The target is a protein containing a DUF2958 domain, and the sequence shown may be just one domain of it. Its site spans strands, loops and a short stretch of helix, and the binder is a 126-residue nanobody.

Target: MIEIQRERRGYDFVPTEATEWAKLYSTENVKAGEKLLVAHYFIGGMDWYVAEIDVEASLAFGYAMLRQGGDEWGYFSLDELEKIAVHPIAVVERDLYWTPKPAREVLPPEAWDWGE

Starting binder: QVQLQESGGGLVMTGGSLRLSCAVSGRNIIVVLMAWFRQAPGKEREFVSGMWWYDGKTYSADSVKDRFTISRDKTKNTVYLQMNSLKPEDTAVYYCAALVVIRSESGGEGSLYLYWGQGTQVTVSS

Folding the sequences together gives this model.
Amino acid sequence: MIEIQRERRGYDFVPTEATEWAKLYSTENVKAGEKLLVAHYFIGGMDWYVAEIDVEASLAFGYAMLRQGGDEWGYFSLDELEKIAVHPIAVVERDLYWTPKPAREVLPPEAWDWGE
Amino acid sequence: QVQLQESGGGLVMTGGSLRLSCAVSGRNIIVVLMAWFRQAPGKEREFVSGMWWYDGKTYSADSVKDRFTISRDKTKNTVYLQMNSLKPEDTAVYYCAALVVIRSESGGEGSLYLYWGQGTQVTVSS
Repeated sequence: MIEIQRERRGYDFVPTEATEWAKLYSTENVKAGEKLLVAHYFIGGMDWYVAEIDVEASLAFGYAMLRQGGDEWGYFSLDELEKIAVHPIAVVERDLYWTPKPAREVLPPEAWDWGE
Repeated sequence: QVQLQESGGGLVMTGGSLRLSCAVSGRNIIVVLMAWFRQAPGKEREFVSGMWWYDGKTYSADSVKDRFTISRDKTKNTVYLQMNSLKPEDTAVYYCAALVVIRSESGGEGSLYLYWGQGTQVTVSS
């Protein structure tokens, strides 16, 4: 992935340790509430939590909290999120204080039984 | 489709006031941020003022923060820019920008898009 807003952020949007995160489809046998959320991205009260990634495709599977009934498990492009900017006040940020944790510790109960 | 409709531009004397409006409409949208930019002839477009939709927090460029106020009507998905104490250097085309999420019809994902209005002319005469 080519990062366009890297200088604005001052950190990598997709960090090098992403190569160690779970691969797409590799957590199919894990209940949604037990899936490990390895990254958190956010902008303006919206959140994207990453459970699985394909680093070469910049494609993540995880939970998006878009509000107003738009909270769902699904796929999202980290490349598309990286490019969003309303200069100078907004880019999508990666939560640099995030530590990996099970989805049930962060997400609401309706997210824990997805896919069952 | 997302549509932005700007209004309120015009000619005003130095020291006067104008109020700009921008209404956002569209199917399956969630507004994230609305902002005003401006572009004077021969200059690059610059940020004026913006508002996060989820909590209403605002940010304004230093050159206008004591004179311009951004506000909203959530029920109309409309943002306003109250411009007071206008100066000739405020003369520009003012653009509304909206950062929105559009949910896919298939569900399970949303995409974040930035839309621009066509602009409204503000002219401040001496």

Every structure and every effect on binding here comes from computation, not experiment. Numbering runs sequentially along each chain and follows no antibody scheme. Each candidate makes replacements in the reference, the best binder so far, which is initially the starting one.

## Candidate 1

Does L33->I push predicted affinity up or down? Down. In CDR1, either side chain rests against target V86 and I89, but contacts shift elsewhere: binder F47 and W52 gain some, while Y54 and L114 lose some. Isoleucine's earlier branch may seat the binder differently.

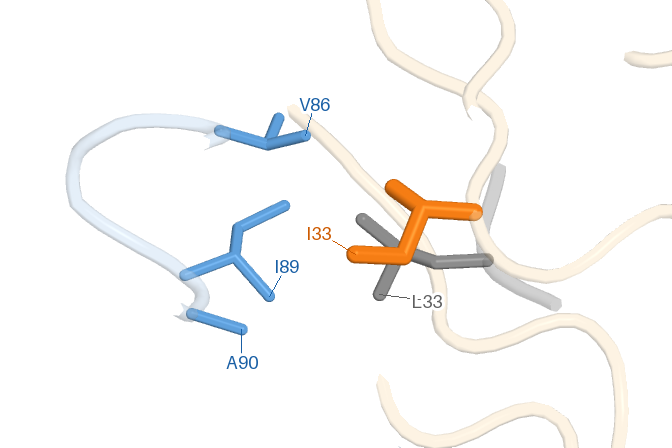
L33->I beside target V86, I89 and A90, with the old side chain gray, the new one orange and the target blue. These views use one predicted model apiece and draw its polar contacts as dashes; some don't hold up in repeat predictions, and the text doesn't count them.

## Candidate 2

Is L33->G + Y54->L + G107->K expected to keep, gain or lose binding? Likely to lose a great deal. Binder L33 meets target V86 and I89, and Y54 in CDR2 covers target G44 and G45, while G107 in CDR3 has no steady partner. Afterward, the binder cannot be placed reliably, and no single replacement can be blamed.

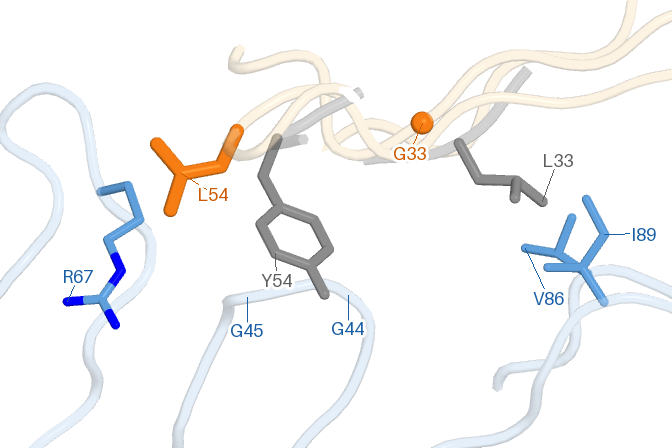
Y54->L and L33->G with target G44, G45, R67, V86 and I89.

## Candidate 3

With G110->M, is modelled binding tightened or loosened? Tightened greatly. This CDR3 glycine only grazes target L66, whereas methionine lies against target A64 and G74 and forms a backbone-to-backbone hydrogen bond with Y75. Binder G108 also bonds to that backbone, and L112 reaches target L81. Covering these small residues plausibly anchors the loop along the target strand. This becomes the reference.

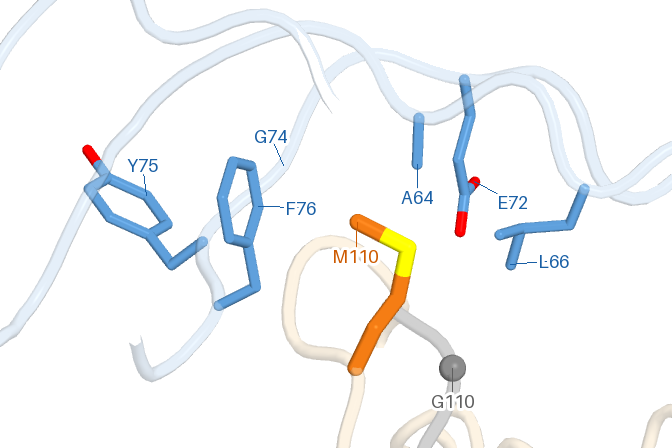
G110->M among target A64, L66, G74 and Y75.

## Candidate 4

Is predicted binding diminished by L112->G? Yes, sharply. The CDR3 leucine nestles among target W48, L81 and I84, while glycine merely brushes E80. Removing the side chain probably leaves a hydrophobic patch uncovered.

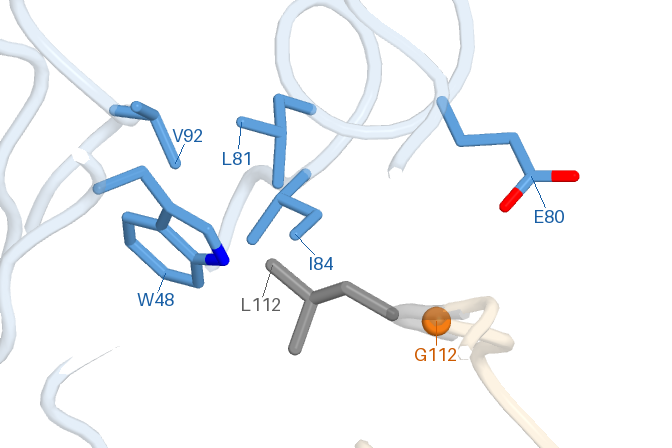
L112->G with target W48, E80, L81 and I84.

## Candidate 5

Which way does L114->Q move computed affinity? Far down. Glutamine retains this CDR3 position's contact with target V86 and adds a hydrogen bond to the A85 backbone, but binder L112 loses target W48. The bond apparently cannot make up for a poorer nonpolar fit.

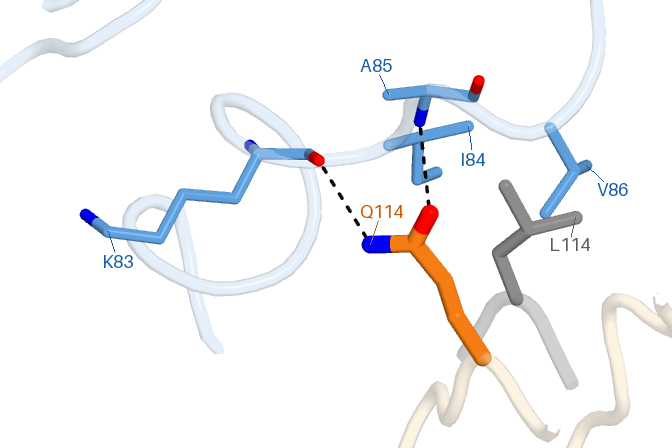
L114->Q beside target A85 and V86.

## Candidate 6

Is M110->L predicted to keep, gain or lose binding? Likely to keep it. Leucine trades target A64 and G74 for E72 and preserves the backbone bond to Y75, suggesting that the bond matters more than the exact side-chain contacts. Methionine stays in the reference.

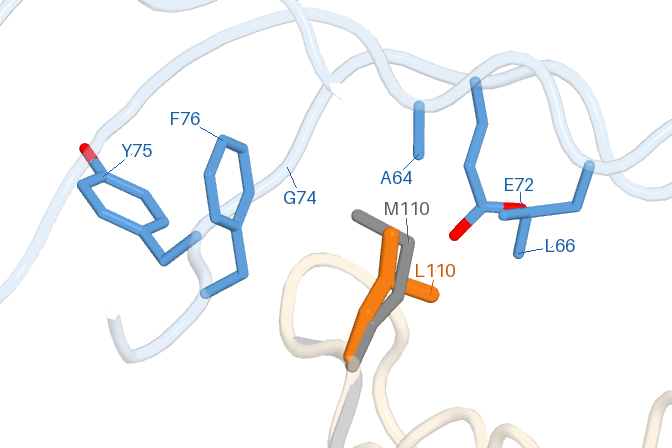
M110->L near target A64, E72, G74 and Y75.

## Candidate 7

Does K57->R + G108->L + Y113->S tighten or loosen binding in the model? Tightens it, by the look of it. In CDR2, arginine hydrogen-bonds to the target G44 backbone, where lysine has no lasting contact. In CDR3, L108 keeps glycine's backbone bond to target Y75, while S113 gives up tyrosine's hydrogen bond to target E80 and skims I84. The credit cannot be divided, and all three enter the reference.

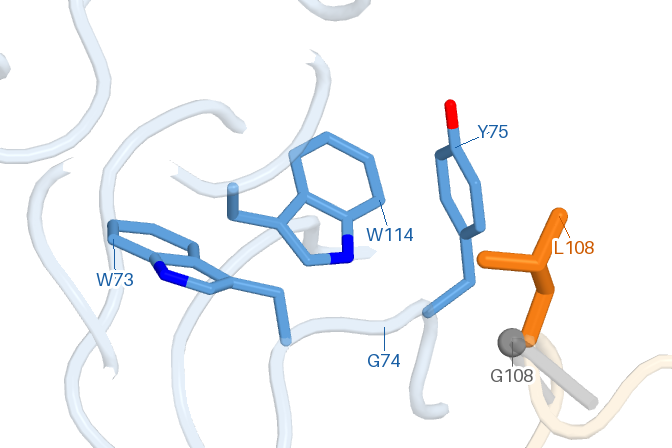
G108->L beside target W73, G74, Y75 and W114.

## Candidate 8

Is binding expected to be diminished by R57->S + L112->P + S113->G? Yes, diminished. Serine drops the bond to target G44, and glycine loses a faint touch on I84. Proline still meets target L81 and I84 but loses W48 and the backbone hydrogen bond to E80. Any of these losses could contribute.

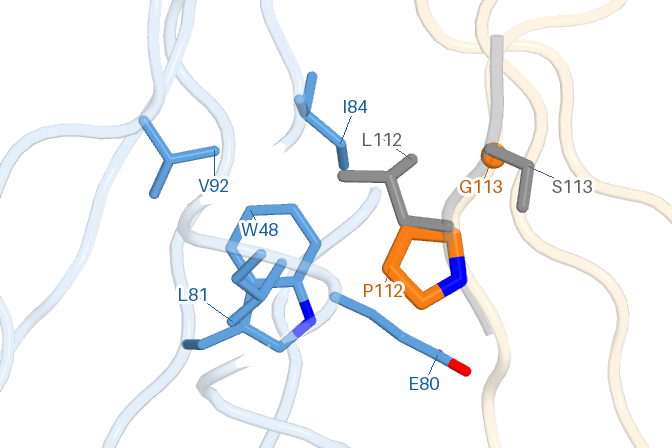
L112->P and S113->G with target W48, E80, L81 and I84.

## Candidate 9

Does L112->P alone send predicted affinity up or down? Steeply down. Proline keeps target W48, L81 and I84, but it has no backbone NH, and the bond to E80 disappears. Binder M110 and S111 gain hydrogen bonds while L114 leaves target V86, so the loop probably shifts unfavorably. The contacts do not explain why the previous combination suffers less.

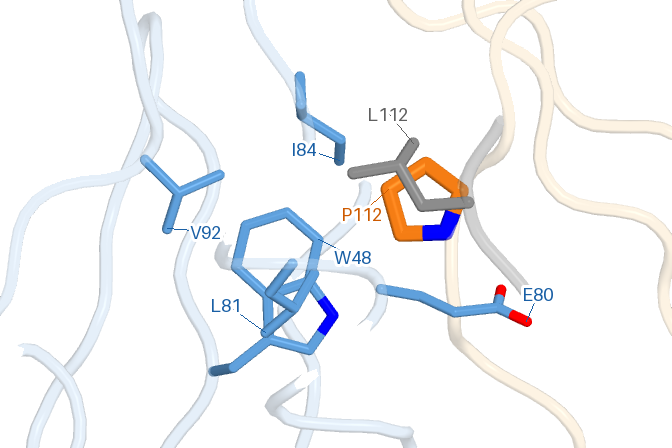
L112->P among target W48, E80, L81 and I84.

## Candidate 10

Should W53->F keep, gain or lose modelled binding? Likely to keep it. Either ring at this CDR2 position only grazes target Q68, so little seems to depend on it. The reference is unchanged.

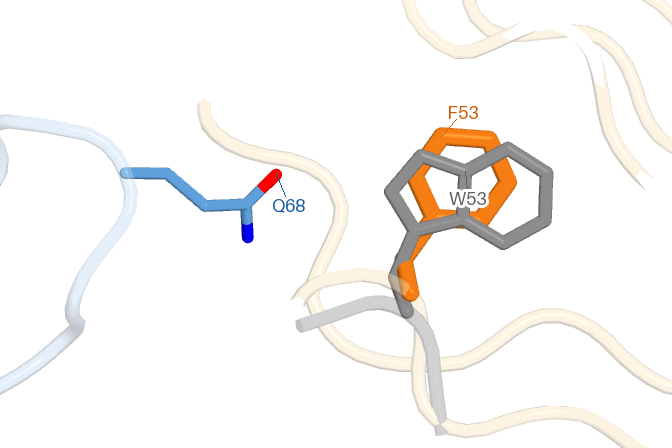
W53->F near target Q68.

## Candidate 11

With L33->E + R57->S + R103->E, is computed binding tighter or looser? Much looser. E33 sets a charge against nonpolar target V86, and S57 loses the bond to target G44. In CDR3, R103 lies against target G70 and bonds to its backbone, whereas glutamate sits close to the like-charged target E72. Each is a plausible cost, but none is isolated.

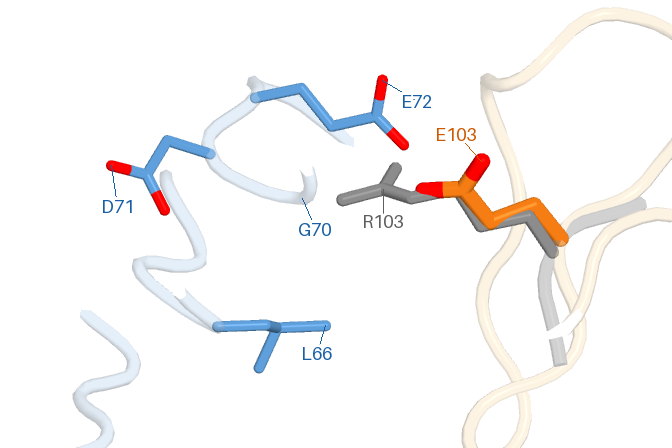
R103->E near target G70, D71 and E72.

## Candidate 12

Does L114->Y diminish predicted binding? Yes, it does. Tyrosine bonds to the target A85 backbone but gives up leucine's contact with V86, which binder F37 also loses. As with glutamine, that bond seems a poor exchange for leucine's fit.

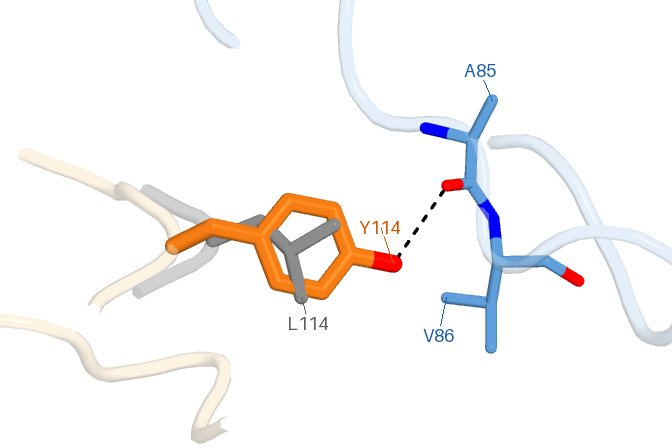
L114->Y beside target A85 and V86.

## Candidate 13

Does S113->F raise or lower expected affinity? Neither, it seems. Serine skims target I84, while phenylalanine leans on E80, where a nonpolar ring presumably gains little. The reference keeps serine.

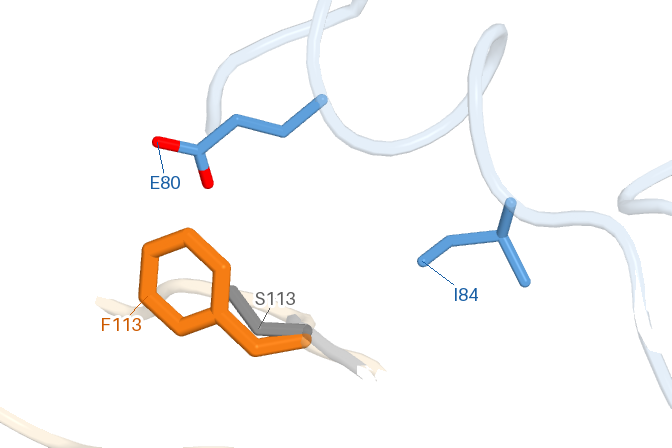
S113->F with target E80 and I84.

## Candidate 14

Is Y54->F + R57->K + M110->F predicted to keep, gain or lose binding? Likely to lose it in part. F54 retains target R67 but loses G45 and Q68, and K57 lacks the bond to G44. F110 keeps methionine's contacts and adds target W73 and F76, while binder L112 loses its bond to E80. Broader contact at 110 does not rescue the set, though its own effect is unknown.

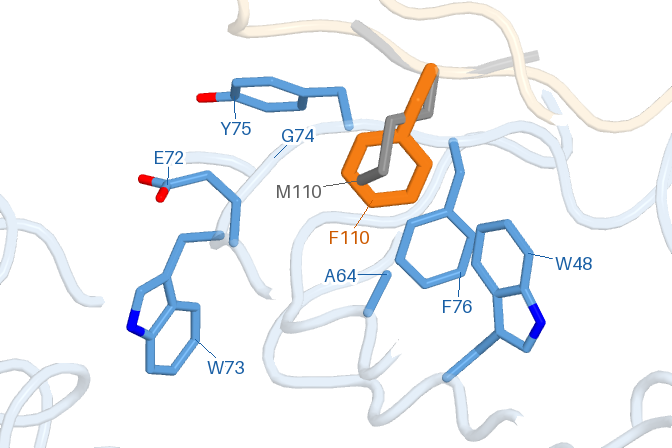
M110->F among target A64, W73, G74, Y75 and F76.

## Candidate 15

With G107->N, is modelled binding tightened or loosened? Seemingly neither. Glycine brushes target W73 and asparagine brushes Y75, so this position looks peripheral. New contacts from binder L108 and S111 bring no clear benefit, and the reference stands.

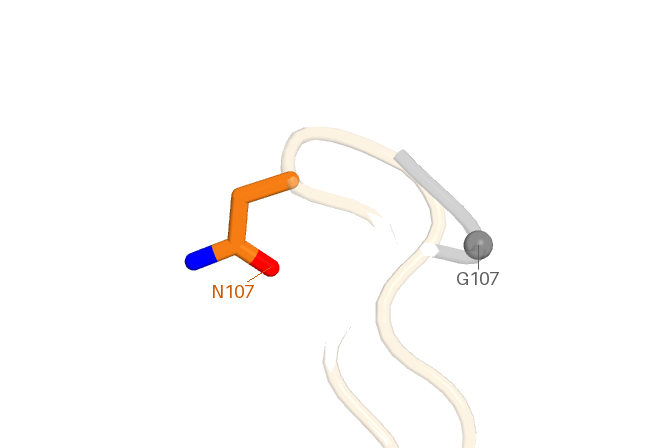
G107->N, with the old binder laid onto the new pose and no target residue close enough to draw.

## Candidate 16

Is computed binding diminished by V32->L? No, it is enhanced. This CDR1 valine touches target M46, while the longer leucine reaches both M46 and W48. Binder Y54 also gains M46, although I30 loses L66. Fuller coverage of this hydrophobic surface is the likely reason, and this becomes the reference.

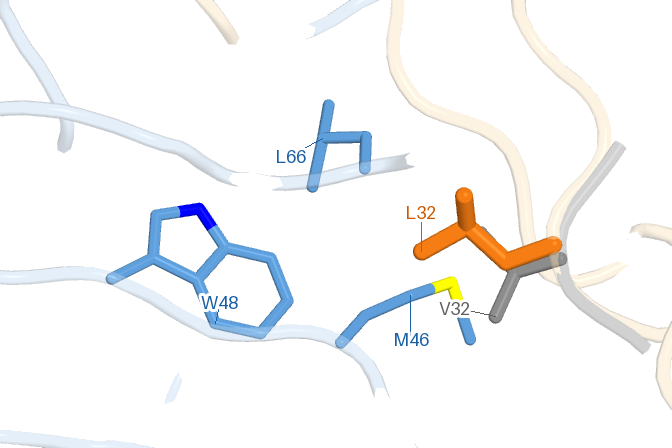
V32->L with target M46, W48 and L66.

## Candidate 17

Does Y59->W push predicted affinity up or down? In neither direction, it seems. The CDR2 tyrosine rests on target I89, which tryptophan hardly reaches. Binder F37 gains target H87, while L33 and L108 each lose a partner. The larger ring offers no evident advantage, so tyrosine stays.

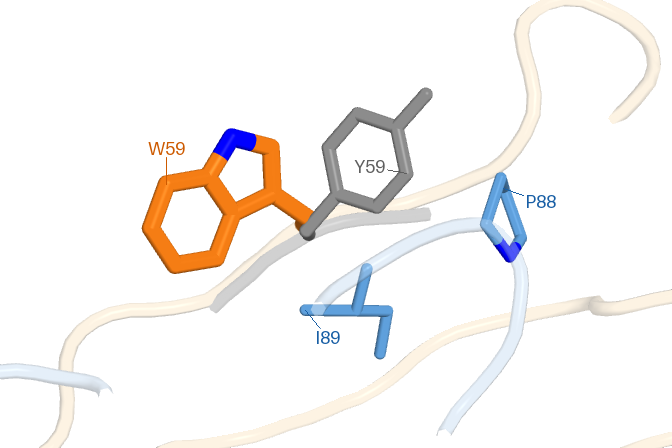
Y59->W beside target P88 and I89.

## What the predictions favor

The best design is candidate 16, carrying V32->L + K57->R + G108->L + G110->M + Y113->S. It is predicted to bind far better than the start, with a confidently modelled interface.

Final binder: QVQLQESGGGLVMTGGSLRLSCAVSGRNIIVLLMAWFRQAPGKEREFVSGMWWYDGRTYSADSVKDRFTISRDKTKNTVYLQMNSLKPEDTAVYYCAALVVIRSESGLEMSLSLYWGQGTQVTVSS

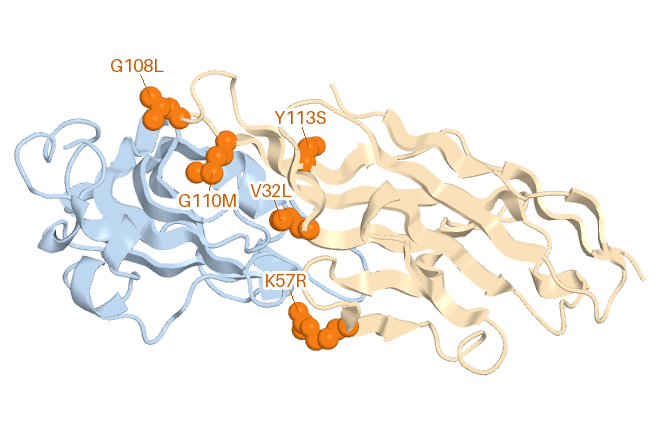
The final complex, with the target pale blue, the binder pale orange and side chains that differ from the start as orange spheres.

The predictions favor hydrophobic side chains supported by backbone hydrogen bonds. Binder position 110 does well with methionine or leucine, its backbone joining that of 108 in bonding to target Y75. Position 112 wants leucine against target W48, L81 and I84, with its backbone free to bond to E80. Leucine is also preferred at 32, over target M46 and W48, and at 33 and 114, near V86.

Binder F37, F47, W52, Y54 and Y59 supply aromatic contacts around the target's G44 and P88 loops. R57 and R103 appear worth keeping, although they change only in combinations. Positions 53, 59, 107 and 113 tolerate the single replacements tried.

The predictions argue against glycine or proline at 112, isoleucine at 33, and glutamine or tyrosine at 114. More tentatively, they discourage placing negative charge beside target V86 or E72.